# Designing a minibinder against Chlorobium RecX

The target is the regulatory protein RecX from Chlorobium.

Target sequence: MKSEKTAVKQPPTPGETMMLALKLLGLRNHSIAELERKLLSKNCPENGTAEVLEKLKERGVLDDRAFSEEFIRGRLKRRPAGSMKLKAELRKKGVADDIIDEVIKSYDGMQGAVLAAEKKMTALLRFTPTVRKKKLEIFLRNRGFGWQEIQQATLRLGEEMTEEEPPPDDEADYG

Starting binder: SKREEIEEILEVAAKIVQEALNNDGPNVVVVADDDDDDDNVKYTAKSIRRILLLALRLIKDLLQ

All structures and binding effects described here are inferred by computation, not observed in experiments.

## Arg57→Tyr and Asp61→Thr

Arg57→Tyr with Asp61→Thr leaves computed binding about the same. Both remove charges from the binder's second helix, but neither this design nor its parent, the starting binder, has a reliable placement on the target. The parent stays.

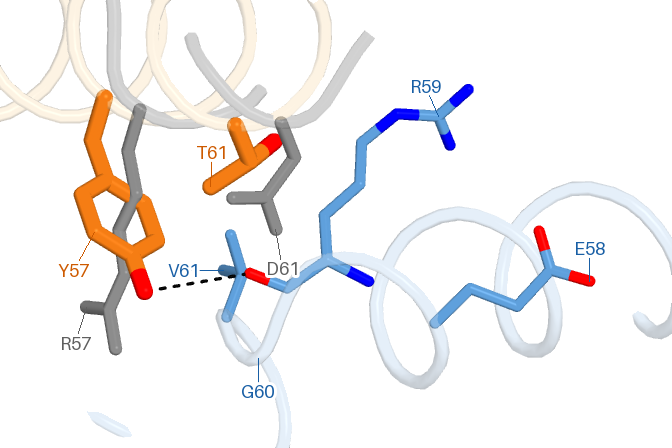
Arg57→Tyr and Asp61→Thr near target Arg59, Gly60 and Val61, with old side chains gray, new ones orange and target residues blue. These views use one predicted model apiece and draw its polar contacts as dashes; a bond that most other predictions lack is treated as absent in the text.

## Glu5→Asp and Ile16→Leu

Glu5→Asp and Ile16→Leu bring no predicted gain or loss. These conservative first-helix changes shorten an acid and rebranch a hydrophobic side chain. The binding position remains uncertain, and neither is kept.

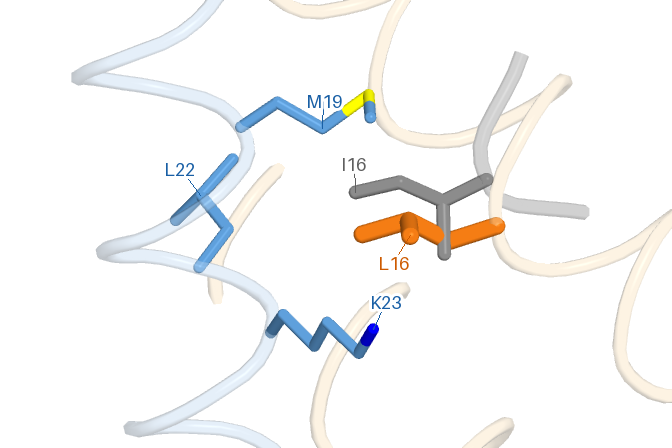
Ile16→Leu with target Met19, Leu22 and Lys23.

## Val12→Thr and Asn27→Ala

Val12→Thr plus Asn27→Ala is predicted to be neutral. The first helix gains a hydroxyl and the loop between the helices loses an amide, but no dependable arrangement emerges. The parent is retained.

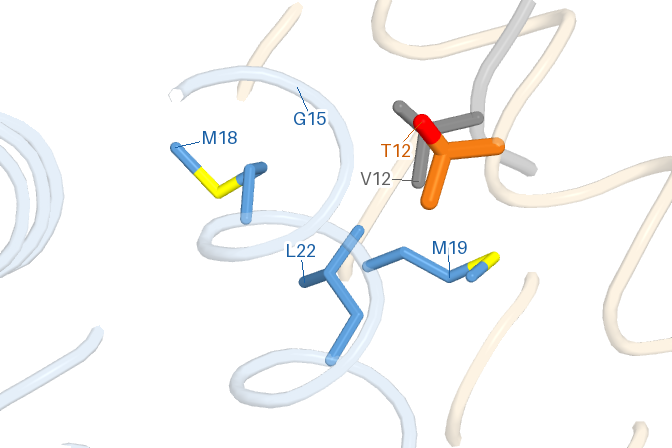
Val12→Thr with target Gly15, Met18 and Met19.

## Val12→Ile and Val31→Gly

Val12→Ile with Val31→Gly gives a predicted gain and becomes the parent. The binder now has a credible placement, with Ile12 resting against target Gly15, Met18 and Met19. Isoleucine's extra carbon may fill this nonpolar patch better. Gly31 makes no lasting contact but could loosen the loop, so either change may be responsible.

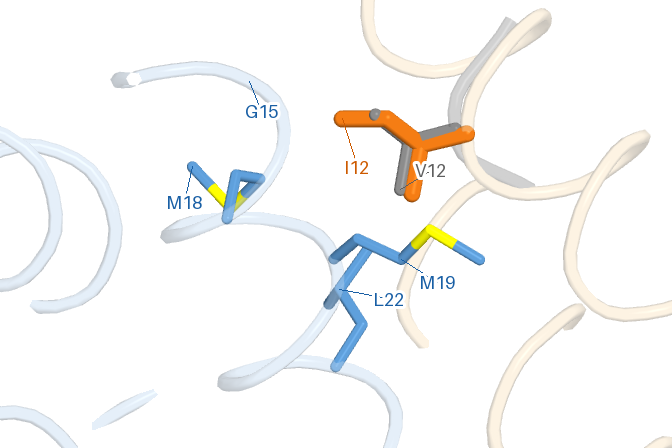
Val12→Ile with target Gly15, Met18 and Met19.

## Leu54→Phe and Leu58→His

Computed binding drops sharply with Leu54→Phe and Leu58→His, and both are discarded. In the parent's second helix, Leu54 meets target Leu25 and Val61, while Leu58 nestles among target Leu22, Leu56, Arg59 and Val61. With the new rings, the placement becomes uncertain. They may fit this largely aliphatic surface poorly, and histidine adds polarity.

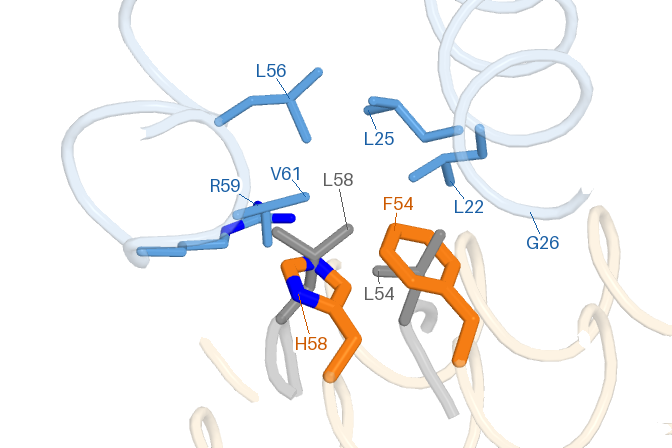
Leu54→Phe and Leu58→His with target Leu22, Leu25, Leu56 and Val61.

## Arg50→Lys and Leu58→Trp

Arg50→Lys together with Leu58→Trp is expected to reduce affinity greatly, so the parent stays. Its Arg50, in the second helix, hydrogen-bonds to the backbone of target Leu25 and lies against target Gly26. Lysine may not reproduce that bond, and tryptophan may overfill the Leu58 site. The design has no trustworthy placement to distinguish these explanations.

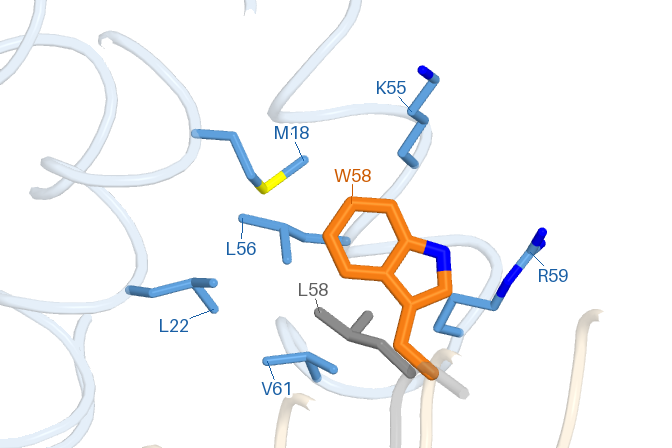
Leu58→Trp with target Leu22, Leu56, Arg59 and Val61.

## Lys15→Ser and Arg50→Met

Lys15→Ser and Arg50→Met produce a large predicted loss and are dropped. The binding position is again unclear. Serine is probably too short to replace first-helix Lys15 against target Met19, and methionine cannot donate Arg50's hydrogen bond. Either could matter.

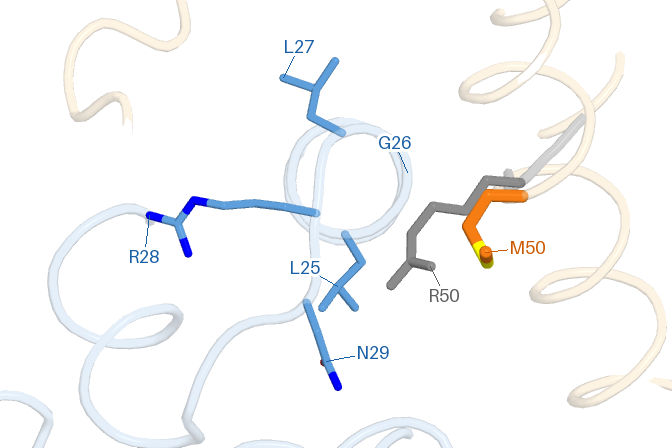
Arg50→Met with target Leu25, Gly26 and Leu27.

## Leu58→Gly

Leu58→Gly is predicted to be very harmful and is rejected. This change alone leaves the binder without a reliable placement. Glycine removes the side chain that sits among target Leu22, Leu56, Arg59 and Val61, and may destabilize the helix. Considered alongside histidine and tryptophan, it suggests that the site prefers a medium-sized aliphatic group.

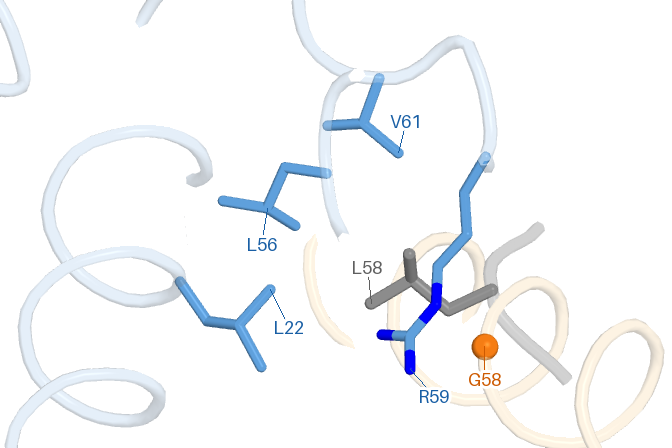
Leu58→Gly with target Leu22, Leu56, Arg59 and Val61.

## Asp34→Gln and Ser47→Asp

With Asp34→Gln and Ser47→Asp, computed binding goes up, and both carry forward. Loop position 34 has no persistent contact before or after, and second-helix position 47 still only grazes target Gly26 and Leu27. The benefit may be indirect: binder Asp35 and Asp36 gain salt bridges to target Arg37 and Arg28 respectively, although Asp36 also approaches the like-charged target Glu34.

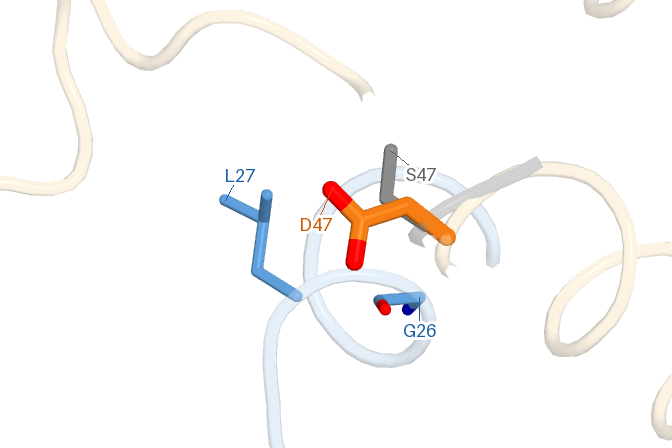
Ser47→Asp with target Gly26 and Leu27.

## Asp35→Tyr and Ile51→Lys

A large predicted loss follows Asp35→Tyr with Ile51→Lys, and the parent stands. No convincing placement survives. Tyrosine cannot form the loop's salt bridge to target Arg37, while lysine puts a charge where second-helix Ile51 touched target Leu22 and Gly26. Their effects cannot be separated.

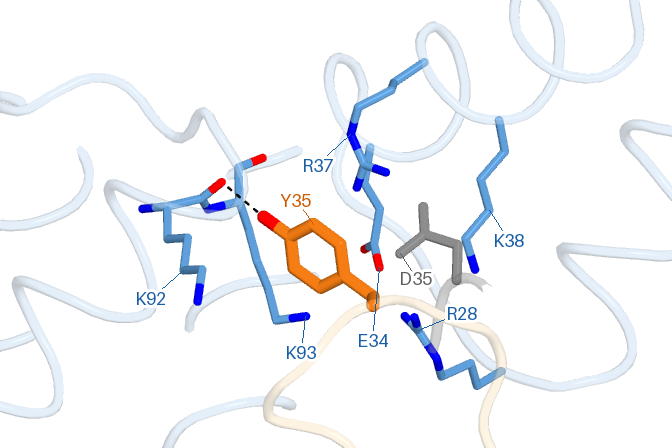
Asp35→Tyr with target Arg28, Glu34 and Arg37.

## Ile12→Val and Asp33→Tyr

Ile12→Val plus Asp33→Tyr is expected to reduce affinity severely, and neither is kept. Ile12 covers target Gly15, Met18 and Met19 in the parent, whereas loop residue Asp33 has no stable partner. The placement turns uncertain, as in earlier valine-bearing designs. This fits a preference for isoleucine, though the tyrosine could also be responsible.

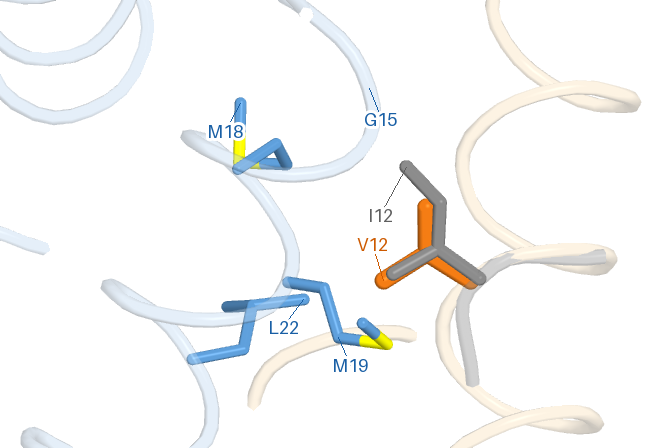
Ile12→Val with target Gly15, Met18 and Met19.

## Asp24→Lys

Asp24→Lys is predicted to be helpful and gives the next parent. Neither side chain at this loop position holds a target contact. Elsewhere, binder Pro26 gains a backbone hydrogen bond to target Lys23, while binder Val41 leaves target Leu27 and the salt bridges from Asp35 to target Arg37 and Asp39 to target Lys42 disappear. The charge reversal may reshape the acidic loop, but these contacts do not clearly explain the gain.

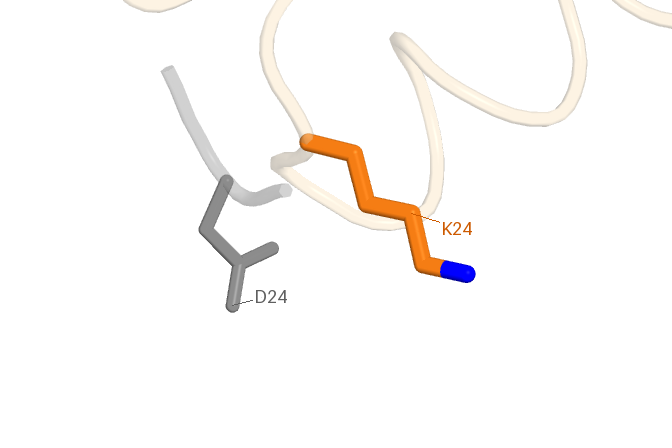
Asp24→Lys, with the old binder overlaid on the new pose and no target residue near enough to draw.

## Pro26→Glu

Computed binding goes down with Pro26→Glu, so proline stays. In the parent's loop it leans on target Lys23 and hydrogen-bonds to it through the backbone. Glutamate keeps neither contact, despite its complementary charge, and binder Tyr43 picks up target Lys23 and Leu27. Proline's rigidity may help position this stretch.

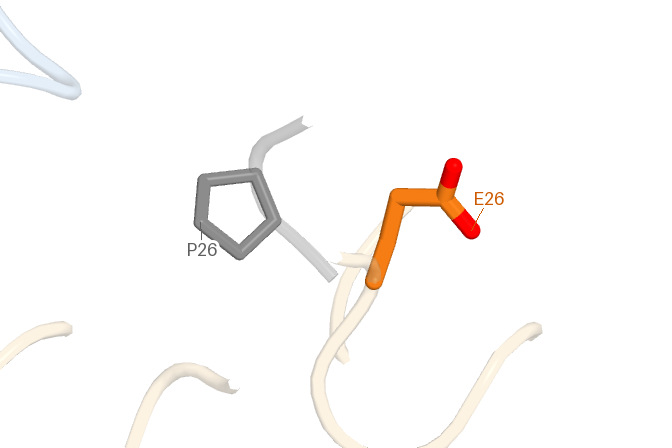
Pro26→Glu, with the old binder superimposed on the new pose and no target residue within drawing range.

## Val30→Arg and Ile48→Tyr

Val30→Arg and Ile48→Tyr are expected to enhance affinity, and both are adopted. The binder shifts: loop position 30 trades target Lys38 for Leu27, which arginine's long carbon chain can cover. Second-helix position 48 has no lasting contact in either form.

Binder Glu5 reaches target Lys55, Asp39 regains target Lys42, and Val41 returns to target Leu27. Meanwhile, Pro26 loses its hydrogen bond and Ile51 leaves target Gly26. The gain may reflect this whole rearrangement.

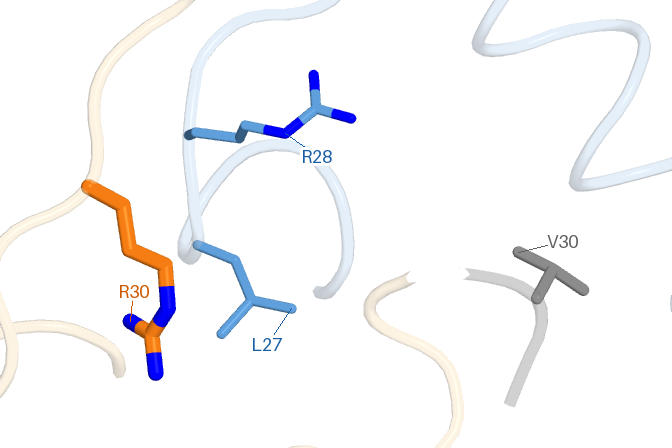
Val30→Arg with target Leu27 and Arg28, the old binder overlaid on the new pose.

## Ile16→Leu and Asp36→Ile

Ile16→Leu with Asp36→Ile is predicted to be harmful, and the pair is set aside. Position 16 keeps target Lys23 but loses Met19. In the loop, Asp36 only brushed target Arg28 and Lys38, whereas Ile36 settles against target Leu27 and Arg28. Binder Asp33 and Gln34 also reach target Arg78. The lost methionine contact may outweigh these additions.

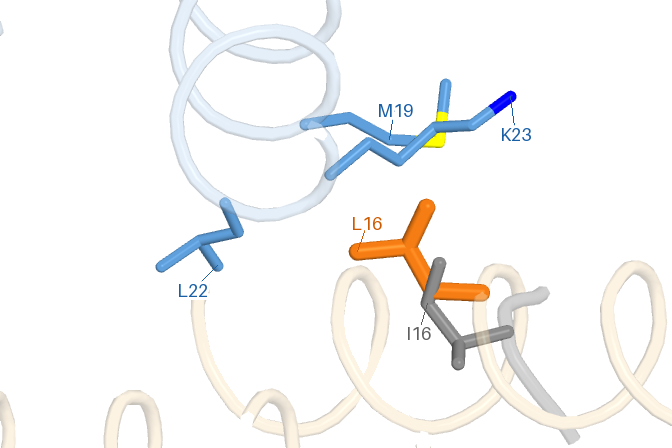
Ile16→Leu with target Met19, Leu22 and Lys23.

## Arg57→Met

Arg57→Met is predicted to be harmless but no improvement, so arginine remains. Methionine preserves the contact with target Val61 and gives up the hydrogen bond to the backbone of target Gly60, suggesting that this bond contributes little.

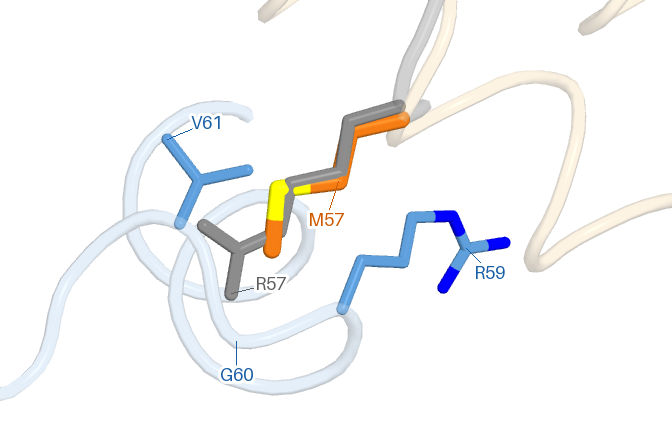
Arg57→Met with target Arg59, Gly60 and Val61.

## Asp36→Ile and Ile51→Ala

Asp36→Ile paired with Ile51→Ala yields a predicted gain and becomes the parent. Ile36 again exchanges glancing contacts for a seat on target Leu27 and Arg28. Where Ile51 pressed against target Leu22 and Lys23, alanine only skims them and Gly26.

Binder Ile12 regains target Gly15, Gln34 meets target Arg78, and Asp35 forms a salt bridge with target Lys93. Binder Glu5 loosens from target Lys55, Ile16 leaves target Lys23, and Tyr43 loses a hydrogen bond to that lysine's backbone. Alanine may let the helices settle differently, but Ile36 has now appeared in both a loss and a gain, and neither change is tested alone.

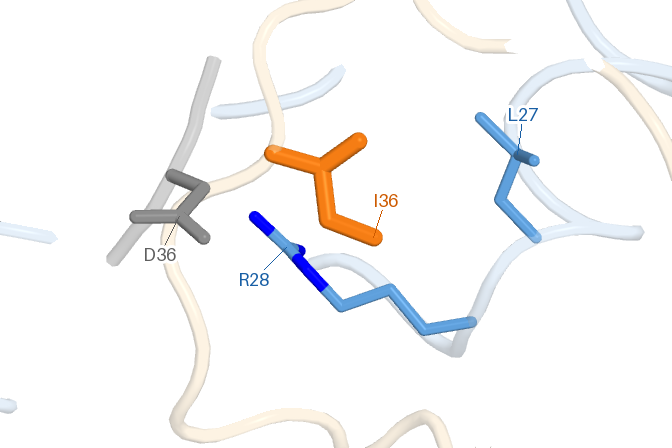
Asp36→Ile with target Leu27 and Arg28.

## Asp47→Pro

Asp47→Pro sends computed binding steeply down and is rejected. Both residues touch target Leu27, but proline lacks a backbone NH and may distort the second helix's approach from the loop. Binder Asp35 and Asp39 lose their salt bridges to target Lys93 and Lys42, and Arg30 swaps its packing against target Leu27 for a backbone hydrogen bond. New contacts from Glu19 to target Met19 and Ala32 to target Glu70 apparently do not compensate.

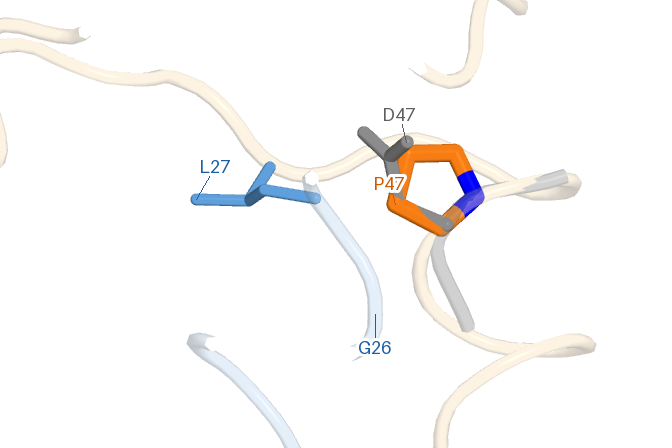
Asp47→Pro with target Gly26 and Leu27.

## What the predictions favor on RecX

The best design is the one that introduces Asp36→Ile and Ile51→Ala. It also inherits Val12→Ile, Asp24→Lys, Val30→Arg, Val31→Gly, Asp34→Gln, Ser47→Asp and Ile48→Tyr. Its interface is confidently modelled, and its predicted binding is far better than the starting binder's.

Final binder: SKREEIEEILEIAAKIVQEALNNKGPNVVRGADQDIDDDNVKYTAKDYRRALLLALRLIKDLLQ

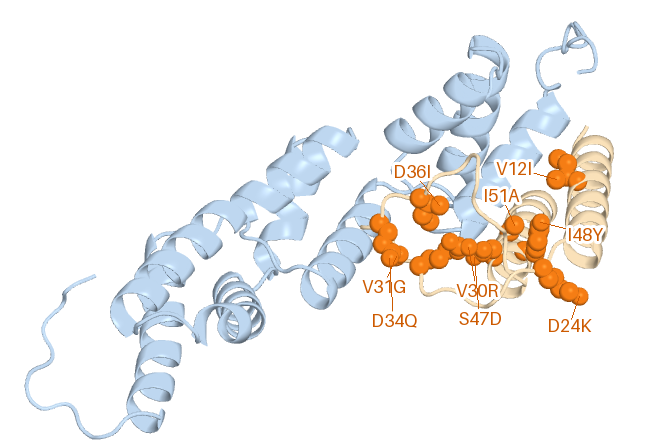
The final complex, with the target pale blue, the binder pale orange and side chains that differ from the start as orange spheres.

The predictions favor aliphatic side chains on the binder's helices. Leu58 has the clearest support, sitting among target Met18, Leu22, Leu56, Arg59 and Val61. Leu54 covers target Leu25 and Val61, while Ile12, Ile16 and the long side chain of Lys15 gather around target Met19. Position 51 accommodates a small alanine, and both designs replacing Arg50 fare poorly, though each carries another change.

The loop offers nonpolar surface to target Leu27 through Arg30, Ile36, Val41 and Tyr43, and to target Phe67 and Phe71 through Ala32. Acidic side chains suit the surrounding positive charges: binder Glu5, Glu19, Asp33, Asp35, Asp38, Asp39 and Asp61 pair with target Lys55, Lys23, Arg78, Lys93, Lys38, Lys42 and Arg59 respectively in the final model. Away from the contacts, lysine is favored over aspartate at binder position 24.

Single changes argue against glycine at binder position 58, proline at 47 and, in the pose where it is tested, glutamate at 26. Paired changes more tentatively discourage rings at 54 or 58, valine at 12, leucine at 16 and lysine at 51.